Interviewer: The target is FAD assembly factor SdhE from Dyella solisilvae.

Target sequence: MEVLRTRLRALFKGVDSGDAQAIEERRTPVLQEILLWEFGDDFRQDAQFAPMVDALDKMLDANEGFREHFSLLVRKLTQK

Starting antibody Fv, numbered sequentially along each chain: VH: QVKLQQSGAEFVKAGASVKLSCKTSGYDIEFFTMHWVKQSPGQGLEWIGEINNVYDTINYNQKFKGKATLTVDKSSSTAYMHLNSLTSEDSAVYYCTSQSLVPISWGQGTTVTVSS VL: DIELTQSPLSLPVSLGDQASISCTSSQSLLDKKKVTFRHWYLQKPGQSPKLLIYTDSFRASGVPDRFSGSGSGTDFTLKISRVEAADLGIYFCSQYSEGSLTFGGGTKLEIK

Predicted starting complex, target first:
Amino acid sequence: MEVLRTRLRALFKGVDSGDAQAIEERRTPVLQEILLWEFGDDFRQDAQFAPMVDALDKMLDANEGFREHFSLLVRKLTQK
Amino acid sequence: QVKLQQSGAEFVKAGASVKLSCKTSGYDIEFFTMHWVKQSPGQGLEWIGEINNVYDTINYNQKFKGKATLTVDKSSSTAYMHLNSLTSEDSAVYYCTSQSLVPISWGQGTTVTVSS
Amino acid sequence: DIELTQSPLSLPVSLGDQASISCTSSQSLLDKKKVTFRHWYLQKPGQSPKLLIYTDSFRASGVPDRFSGSGSGTDFTLKISRVEAADLGIYFCSQYSEGSLTFGGGTKLEIK
Repeated sequence: MEVLRTRLRALFKGVDSGDAQAIEERRTPVLQEILLWEFGDDFRQDAQFAPMVDALDKMLDANEGFREHFSLLVRKLTQK
Repeated sequence: QVKLQQSGAEFVKAGASVKLSCKTSGYDIEFFTMHWVKQSPGQGLEWIGEINNVYDTINYNQKFKGKATLTVDKSSSTAYMHLNSLTSEDSAVYYCTSQSLVPISWGQGTTVTVSS
Repeated sequence: DIELTQSPLSLPVSLGDQASISCTSSQSLLDKKKVTFRHWYLQKPGQSPKLLIYTDSFRASGVPDRFSGSGSGTDFTLKISRVEAADLGIYFCSQYSEGSLTFGGGTKLEIK
């Protein structure tokens, strides 16, 4: 958990991670870090990794409620 | 390493109540939805309900309203399920399972045995 | 309430056979206001369920590529190209949308 939170905070260096626009601009690398935390760092080399990230990106594009959930989760993970 | 640790087996008489626990280890419950699931002998999985700790909402399967009460103690990172008015039909293995963007893990299960 | 009809309930096989398990949802999964996730789990004797397939078609970490998933409309399918002894157990499909989680009835994959 702390490794994930540290990596996510690094993605928001110099900006407010509570800002919705900042979260949206970093959506893909945030998704990548969450998936690596959940499936393990070796998942980065798995052929399923890039397609799974792309699928989640498209689901976030299509669903406002899912975007709001994602935004709130990111704010909670990046808070001190 | 155990991520969800459930409380031990329960052997209770019909009409009693029981409170099951599910403690997270190595991460904070406040970032996840916690589900509770029932598995009766020789039967499938039934969803009981969820606590969404991101939105602080609770949702129940209608079948379990009045039977189960879900709570969470964020300071101890522990979810609880209270089952009241137990009957032999409540004898089952009960799982907790956590979710973020994807399913994370399942607890080891807690067996509840209800005697007449 | 959403129901998942899983078939078959019992699937006897020889090692090396191809296996196919299907689930059908009682309701459309195309509600644009809600995100819907469809997963597959394997439960071996004496164990908790473990995630096998995430969101119709994505294998969880460590799952061999002989497992594949697909979905279309209200139907989704799990296939095993060559069954091994480690694949035996009970398979469950699931569907999750905000505030509603449903499981299929299960399929016991066993040696004939």

Designer: All structures here are predictions, and effects on binding are judged from their computed interface scores, not from measurement.

Interviewer: What happens with heavy N53R and light F37N?

Designer: That design scores below the start, which remains the working design. In CDR-H2, heavy N53 makes a backbone hydrogen bond with target K76, while arginine finds no stable partner. In CDR-L1, light F37 rests against target M59 and F66, and the polar asparagine keeps only M59. Either loss could be responsible.

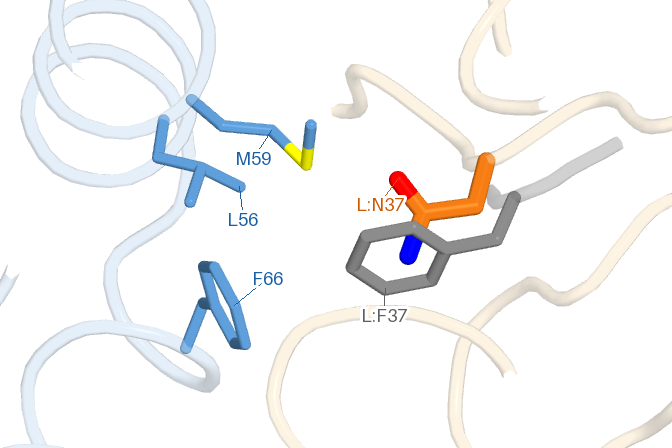
Light F37N near target L56, M59 and F66, with the old side chain gray, the new one orange and target residues blue. In every panel, a dashed line is a polar contact in that particular model; only those that persist from model to model count as bonds in the text.

Interviewer: How about heavy P103I with light E98Y?

Designer: The pair scores above the start and becomes the working design. In CDR-H3, heavy P103 only grazes target E38. Isoleucine, which has the backbone NH that proline lacks, lies against E38 and makes a backbone hydrogen bond to it, as heavy L101 and V102 now do too. In CDR-L3, light E98 has no lasting contact, whereas tyrosine meets target G65, F66 and H69. Both changes plausibly help.

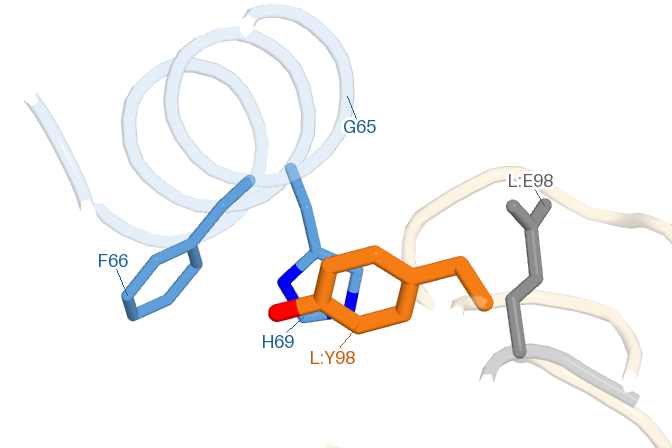
Light E98Y beside target G65, F66 and H69.

Interviewer: And light T36V?

Designer: It scores level with the working design and is not kept. Threonine and valine both just brush target M59, so this CDR-L1 position probably contributes little.

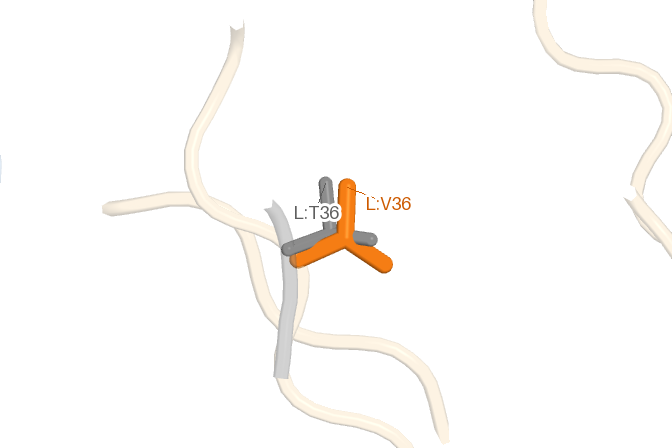
Light T36V, with no target residue close enough to be drawn.

Interviewer: What do heavy S100H and V102H do?

Designer: They score far below the working design. Both histidines hydrogen-bond to target E38, but position 102 gives up valine's hydrophobic contact with target L35 and F39, and the backbone bonds from heavy 101, 102 and 103 to E38 disappear. Two bulky rings may push CDR-H3 out of its fit.

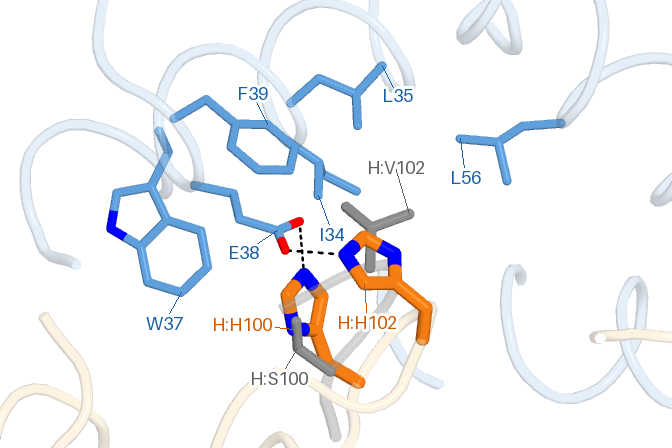
Heavy S100H and V102H among target I34, L35, W37, E38, F39 and L56.

Interviewer: What about heavy Y27E and light V35A?

Designer: This design scores above the working design and replaces it. In CDR-H1, glutamate keeps the tyrosine's contact with target W37 but loses M1, and nearby heavy E30 settles against target K76. In CDR-L1, alanine still touches target M59 and A62, keeps its backbone bond to N63 and adds a backbone-to-backbone bond with A62. A smaller side chain may let that loop approach more closely, though the credit cannot be divided.

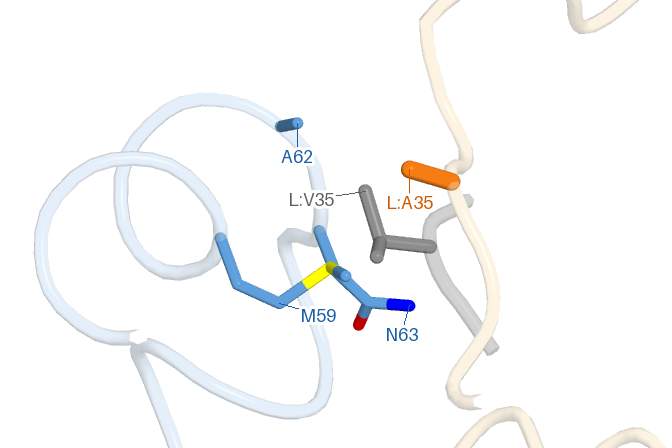
Light V35A next to target M59, A62 and N63.

Interviewer: Suppose heavy V54A is combined with light F58V?

Designer: The result scores far below the working design. Heavy V54 nestles against target H69, L72 and L73, while alanine hardly reaches that helix. Light F58, in CDR-L2, covers target Q48, P51, M52 and A55, and valine retains only M52. Shrinking both probably leaves too much nonpolar surface uncovered.

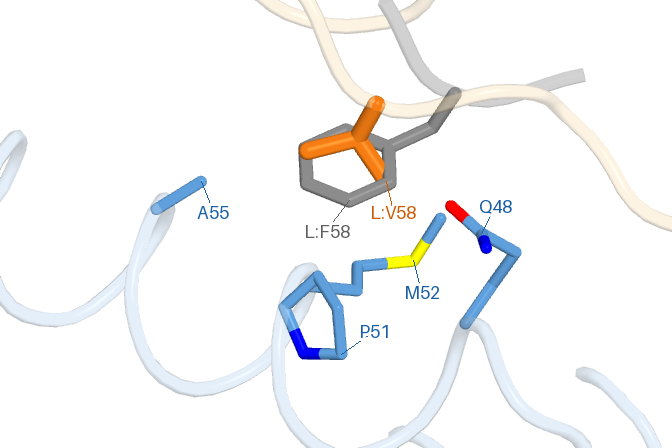
Light F58V facing target Q48, P51, M52 and A55.

Interviewer: How do light F58Y and Y98L fare?

Designer: They score below the working design. Despite keeping a ring, tyrosine at 58 loses target Q48 and A55. Leucine at 98 holds target G65 and H69 but loses F66, which may be better served by an aromatic partner. Heavy E30 and N53 also lose their backbone bonds with target K76.

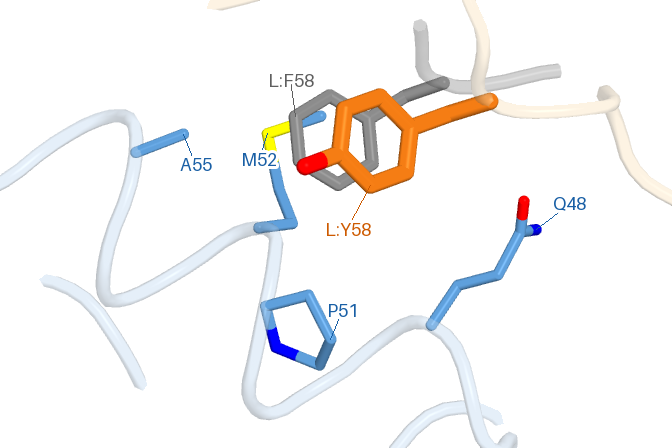
Light F58Y with target Q48, P51, M52 and A55.

Interviewer: And heavy L101N with V102Y?

Designer: Far below the working design is where that scores. The prediction cannot place the antibody reliably, so there are no new contacts to read. Beforehand, heavy L101 lies against target I34 and F66, and heavy V102 against E38 and F39. A polar amide and a large ring probably suit this mostly hydrophobic site poorly.

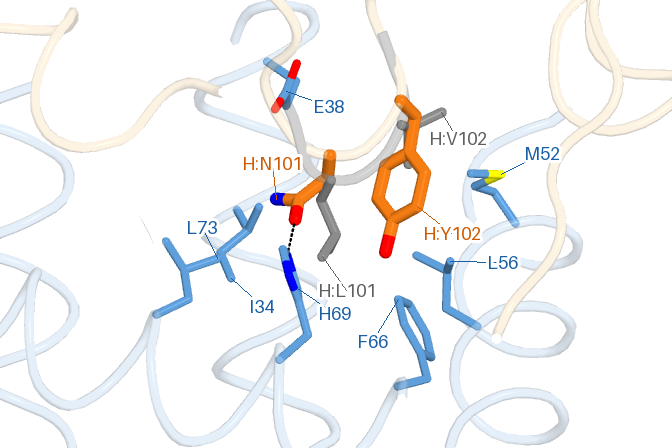
Heavy L101N and V102Y with target I34, E38, M52, L56, F66, H69 and L73.

Interviewer: What comes of heavy F31K and L101M?

Designer: This design scores far below the working design. Methionine preserves the leucine's contacts and adds target L31. In CDR-H1, heavy F31 touches target M1, L73, K76 and L77, but lysine reaches only M1 and W37, and heavy E30 lets go of K76. Replacing a ring with a positive charge near K76 looks the likelier cause, though neither mutation appears alone.

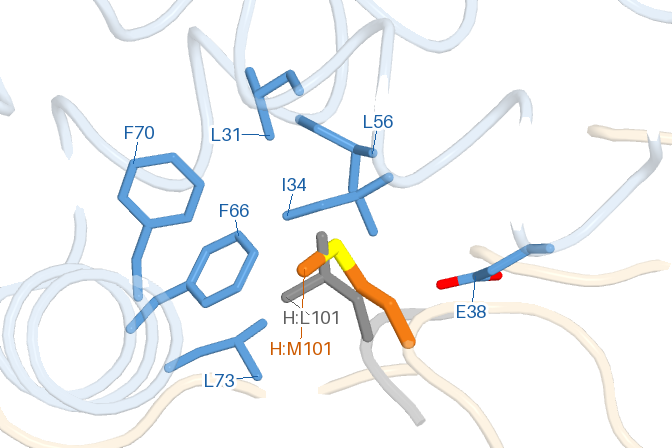
Heavy L101M amid target L31, I34, E38, L56, F66, F70 and L73.

Interviewer: What about heavy E30Q plus light F58H?

Designer: Together they score below the working design. Heavy E30 lies against target K76 and makes a backbone bond with it, while neutral glutamine only skims it. The smaller, more polar histidine keeps just target M52 from the phenylalanine's patch, and neighboring light R59 loses its backbone bond with target Q48. Either site could explain the drop.

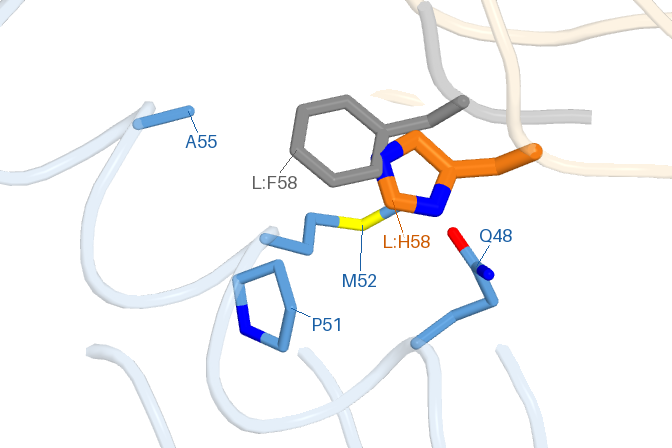
Light F58H opposite target Q48, P51, M52 and A55.

Interviewer: And heavy N53Q with I103T?

Designer: That scores below the working design. Glutamine keeps the backbone bond with target K76. Threonine adds a hydrogen bond to target E38 and still touches F39, but lacks isoleucine's snug fit against E38. Heavy E30 also loses K76, and heavy N52 its bond to target H69, which may outweigh the gain.

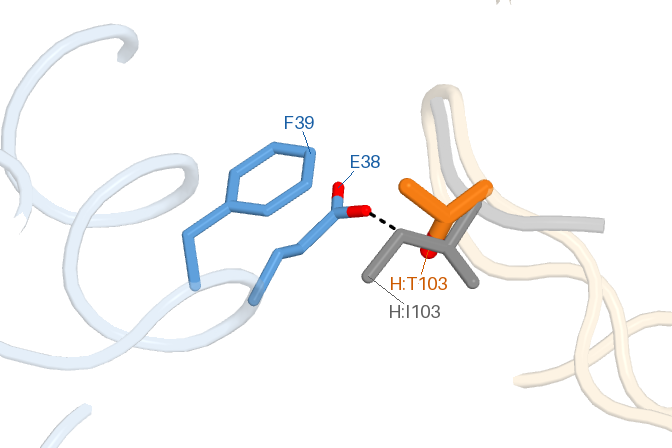
Heavy I103T beside target E38 and F39.

Interviewer: What does heavy Y55F do?

Designer: It scores on a par with the working design, which stays. Without the hydroxyl, this CDR-H2 residue loses its hydrogen bond to target E68 but still lies along E68, H69 and L72. That bond seems to be worth little.

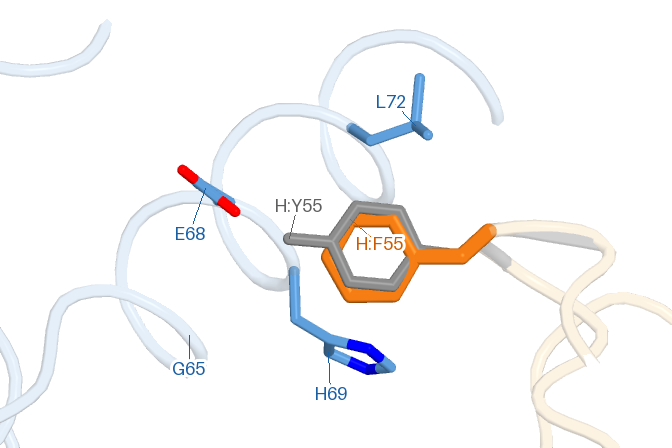
Heavy Y55F near target G65, E68, H69 and L72.

Interviewer: And heavy Y55K?

Designer: Lysine scores above the working design and is carried forward. Its long chain maintains the contacts with target E68, H69 and L72, while it gains a salt bridge with E68 and a hydrogen bond to the backbone of target G65. The ring appears dispensable, and a positive charge seems a better match for E68 than a hydroxyl.

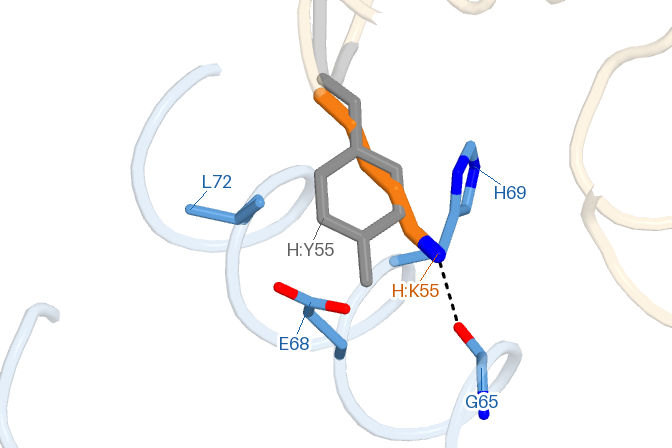
Heavy Y55K near target G65, E68, H69 and L72.

Interviewer: How does heavy E30D compare?

Designer: It scores about even with the working design, so glutamate stays. Aspartate keeps the same contacts with target K76 and adds a salt bridge to it. The contacts do not explain why this brings no gain.

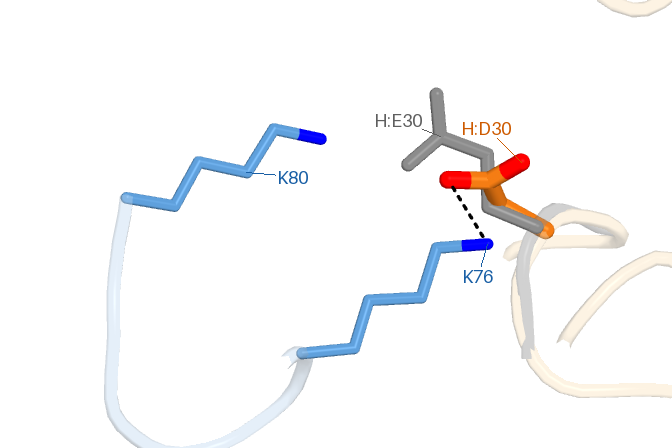
Heavy E30D with target K76 and K80.

Interviewer: What happens with heavy N52S and V54Y?

Designer: The pair scores below the working design. Serine loses the asparagine's hydrogen bond to target H69. Tyrosine makes its own bond to H69 and extends valine's reach to target K76. However, the backbone bonds of heavy E30 and N53 with K76 go, as does the bond from heavy K55 to target G65. The ring may crowd CDR-H2.

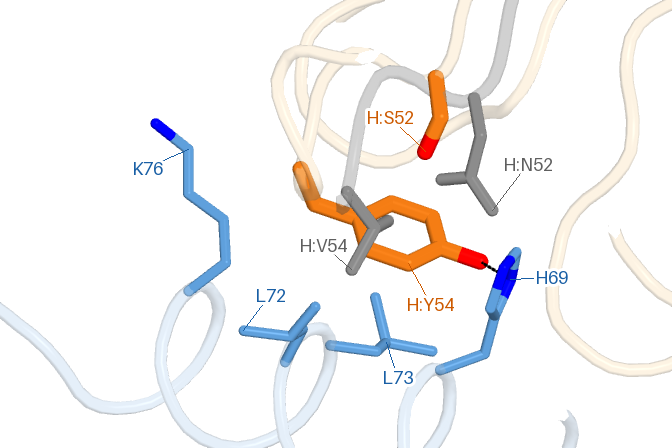
Heavy V54Y and N52S against target H69, L72, L73 and K76.

Interviewer: And heavy V54L alone?

Designer: It scores below the working design. Leucine keeps target H69, L72 and L73 and adds K76, yet the same backbone bonds vanish as with tyrosine, even though heavy E30 gains a salt bridge to K76. With alanine also in a lower-scoring design, valine seems the size that fills this spot without disturbing its neighbors.

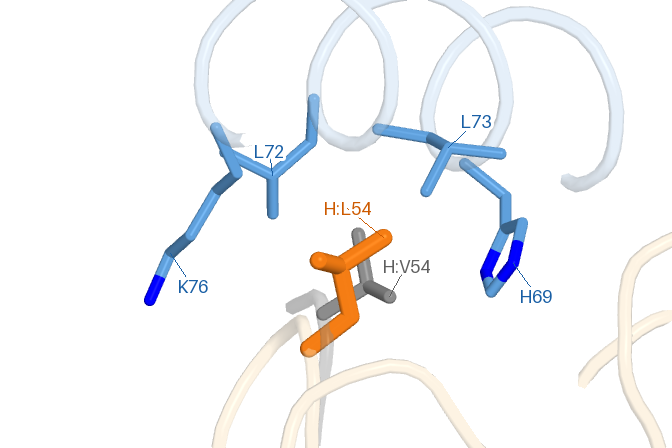
Heavy V54L against target H69, L72, L73 and K76.

Interviewer: Which design is best overall?

Designer: The one carrying heavy Y27E, Y55K and P103I with light V35A and E98Y. It scores far above the start, and its interface is predicted with confidence.

Final sequence: VH: QVKLQQSGAEFVKAGASVKLSCKTSGEDIEFFTMHWVKQSPGQGLEWIGEINNVKDTINYNQKFKGKATLTVDKSSSTAYMHLNSLTSEDSAVYYCTSQSLVIISWGQGTTVTVSS VL: DIELTQSPLSLPVSLGDQASISCTSSQSLLDKKKATFRHWYLQKPGQSPKLLIYTDSFRASGVPDRFSGSGSGTDFTLKISRVEAADLGIYFCSQYSYGSLTFGGGTKLEIK

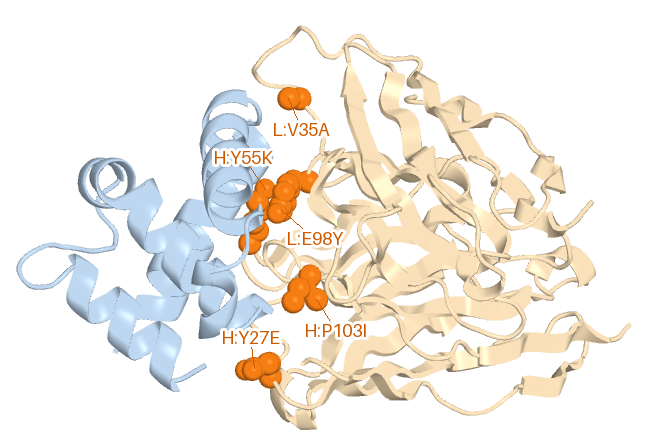
The whole final complex, with the target pale blue, the binder pale orange and side chains that differ from the start as orange spheres.

Interviewer: What does this target want from a binder?

Designer: The predictions favor a CDR-H3 that grips target E38 through heavy S100 and the backbone of heavy 101 to 103, with aliphatic side chains there covering target I34, L35, F39 and F66. Along the target helix from G65 to L77, they favor lysine at heavy 55 for E68, valine at heavy 54 against H69, L72 and L73, and phenylalanine at heavy 31, with an acid at heavy 30 and the asparagines at heavy 52 and 53 holding H69 and K76.

On the light chain, they favor aromatics at 37 and 98 around target F66, phenylalanine at 58 over target P51 and M52, and a small residue at 35. Much of this rests on paired mutations, so individual preferences are less certain. The predictions argue against bulky rings in the middle of CDR-H3, smaller or more polar replacements for the contacting aromatics at heavy 31 and light 37, 58 and 98, and extra bulk at heavy 54 that gains contact at the cost of neighboring hydrogen bonds.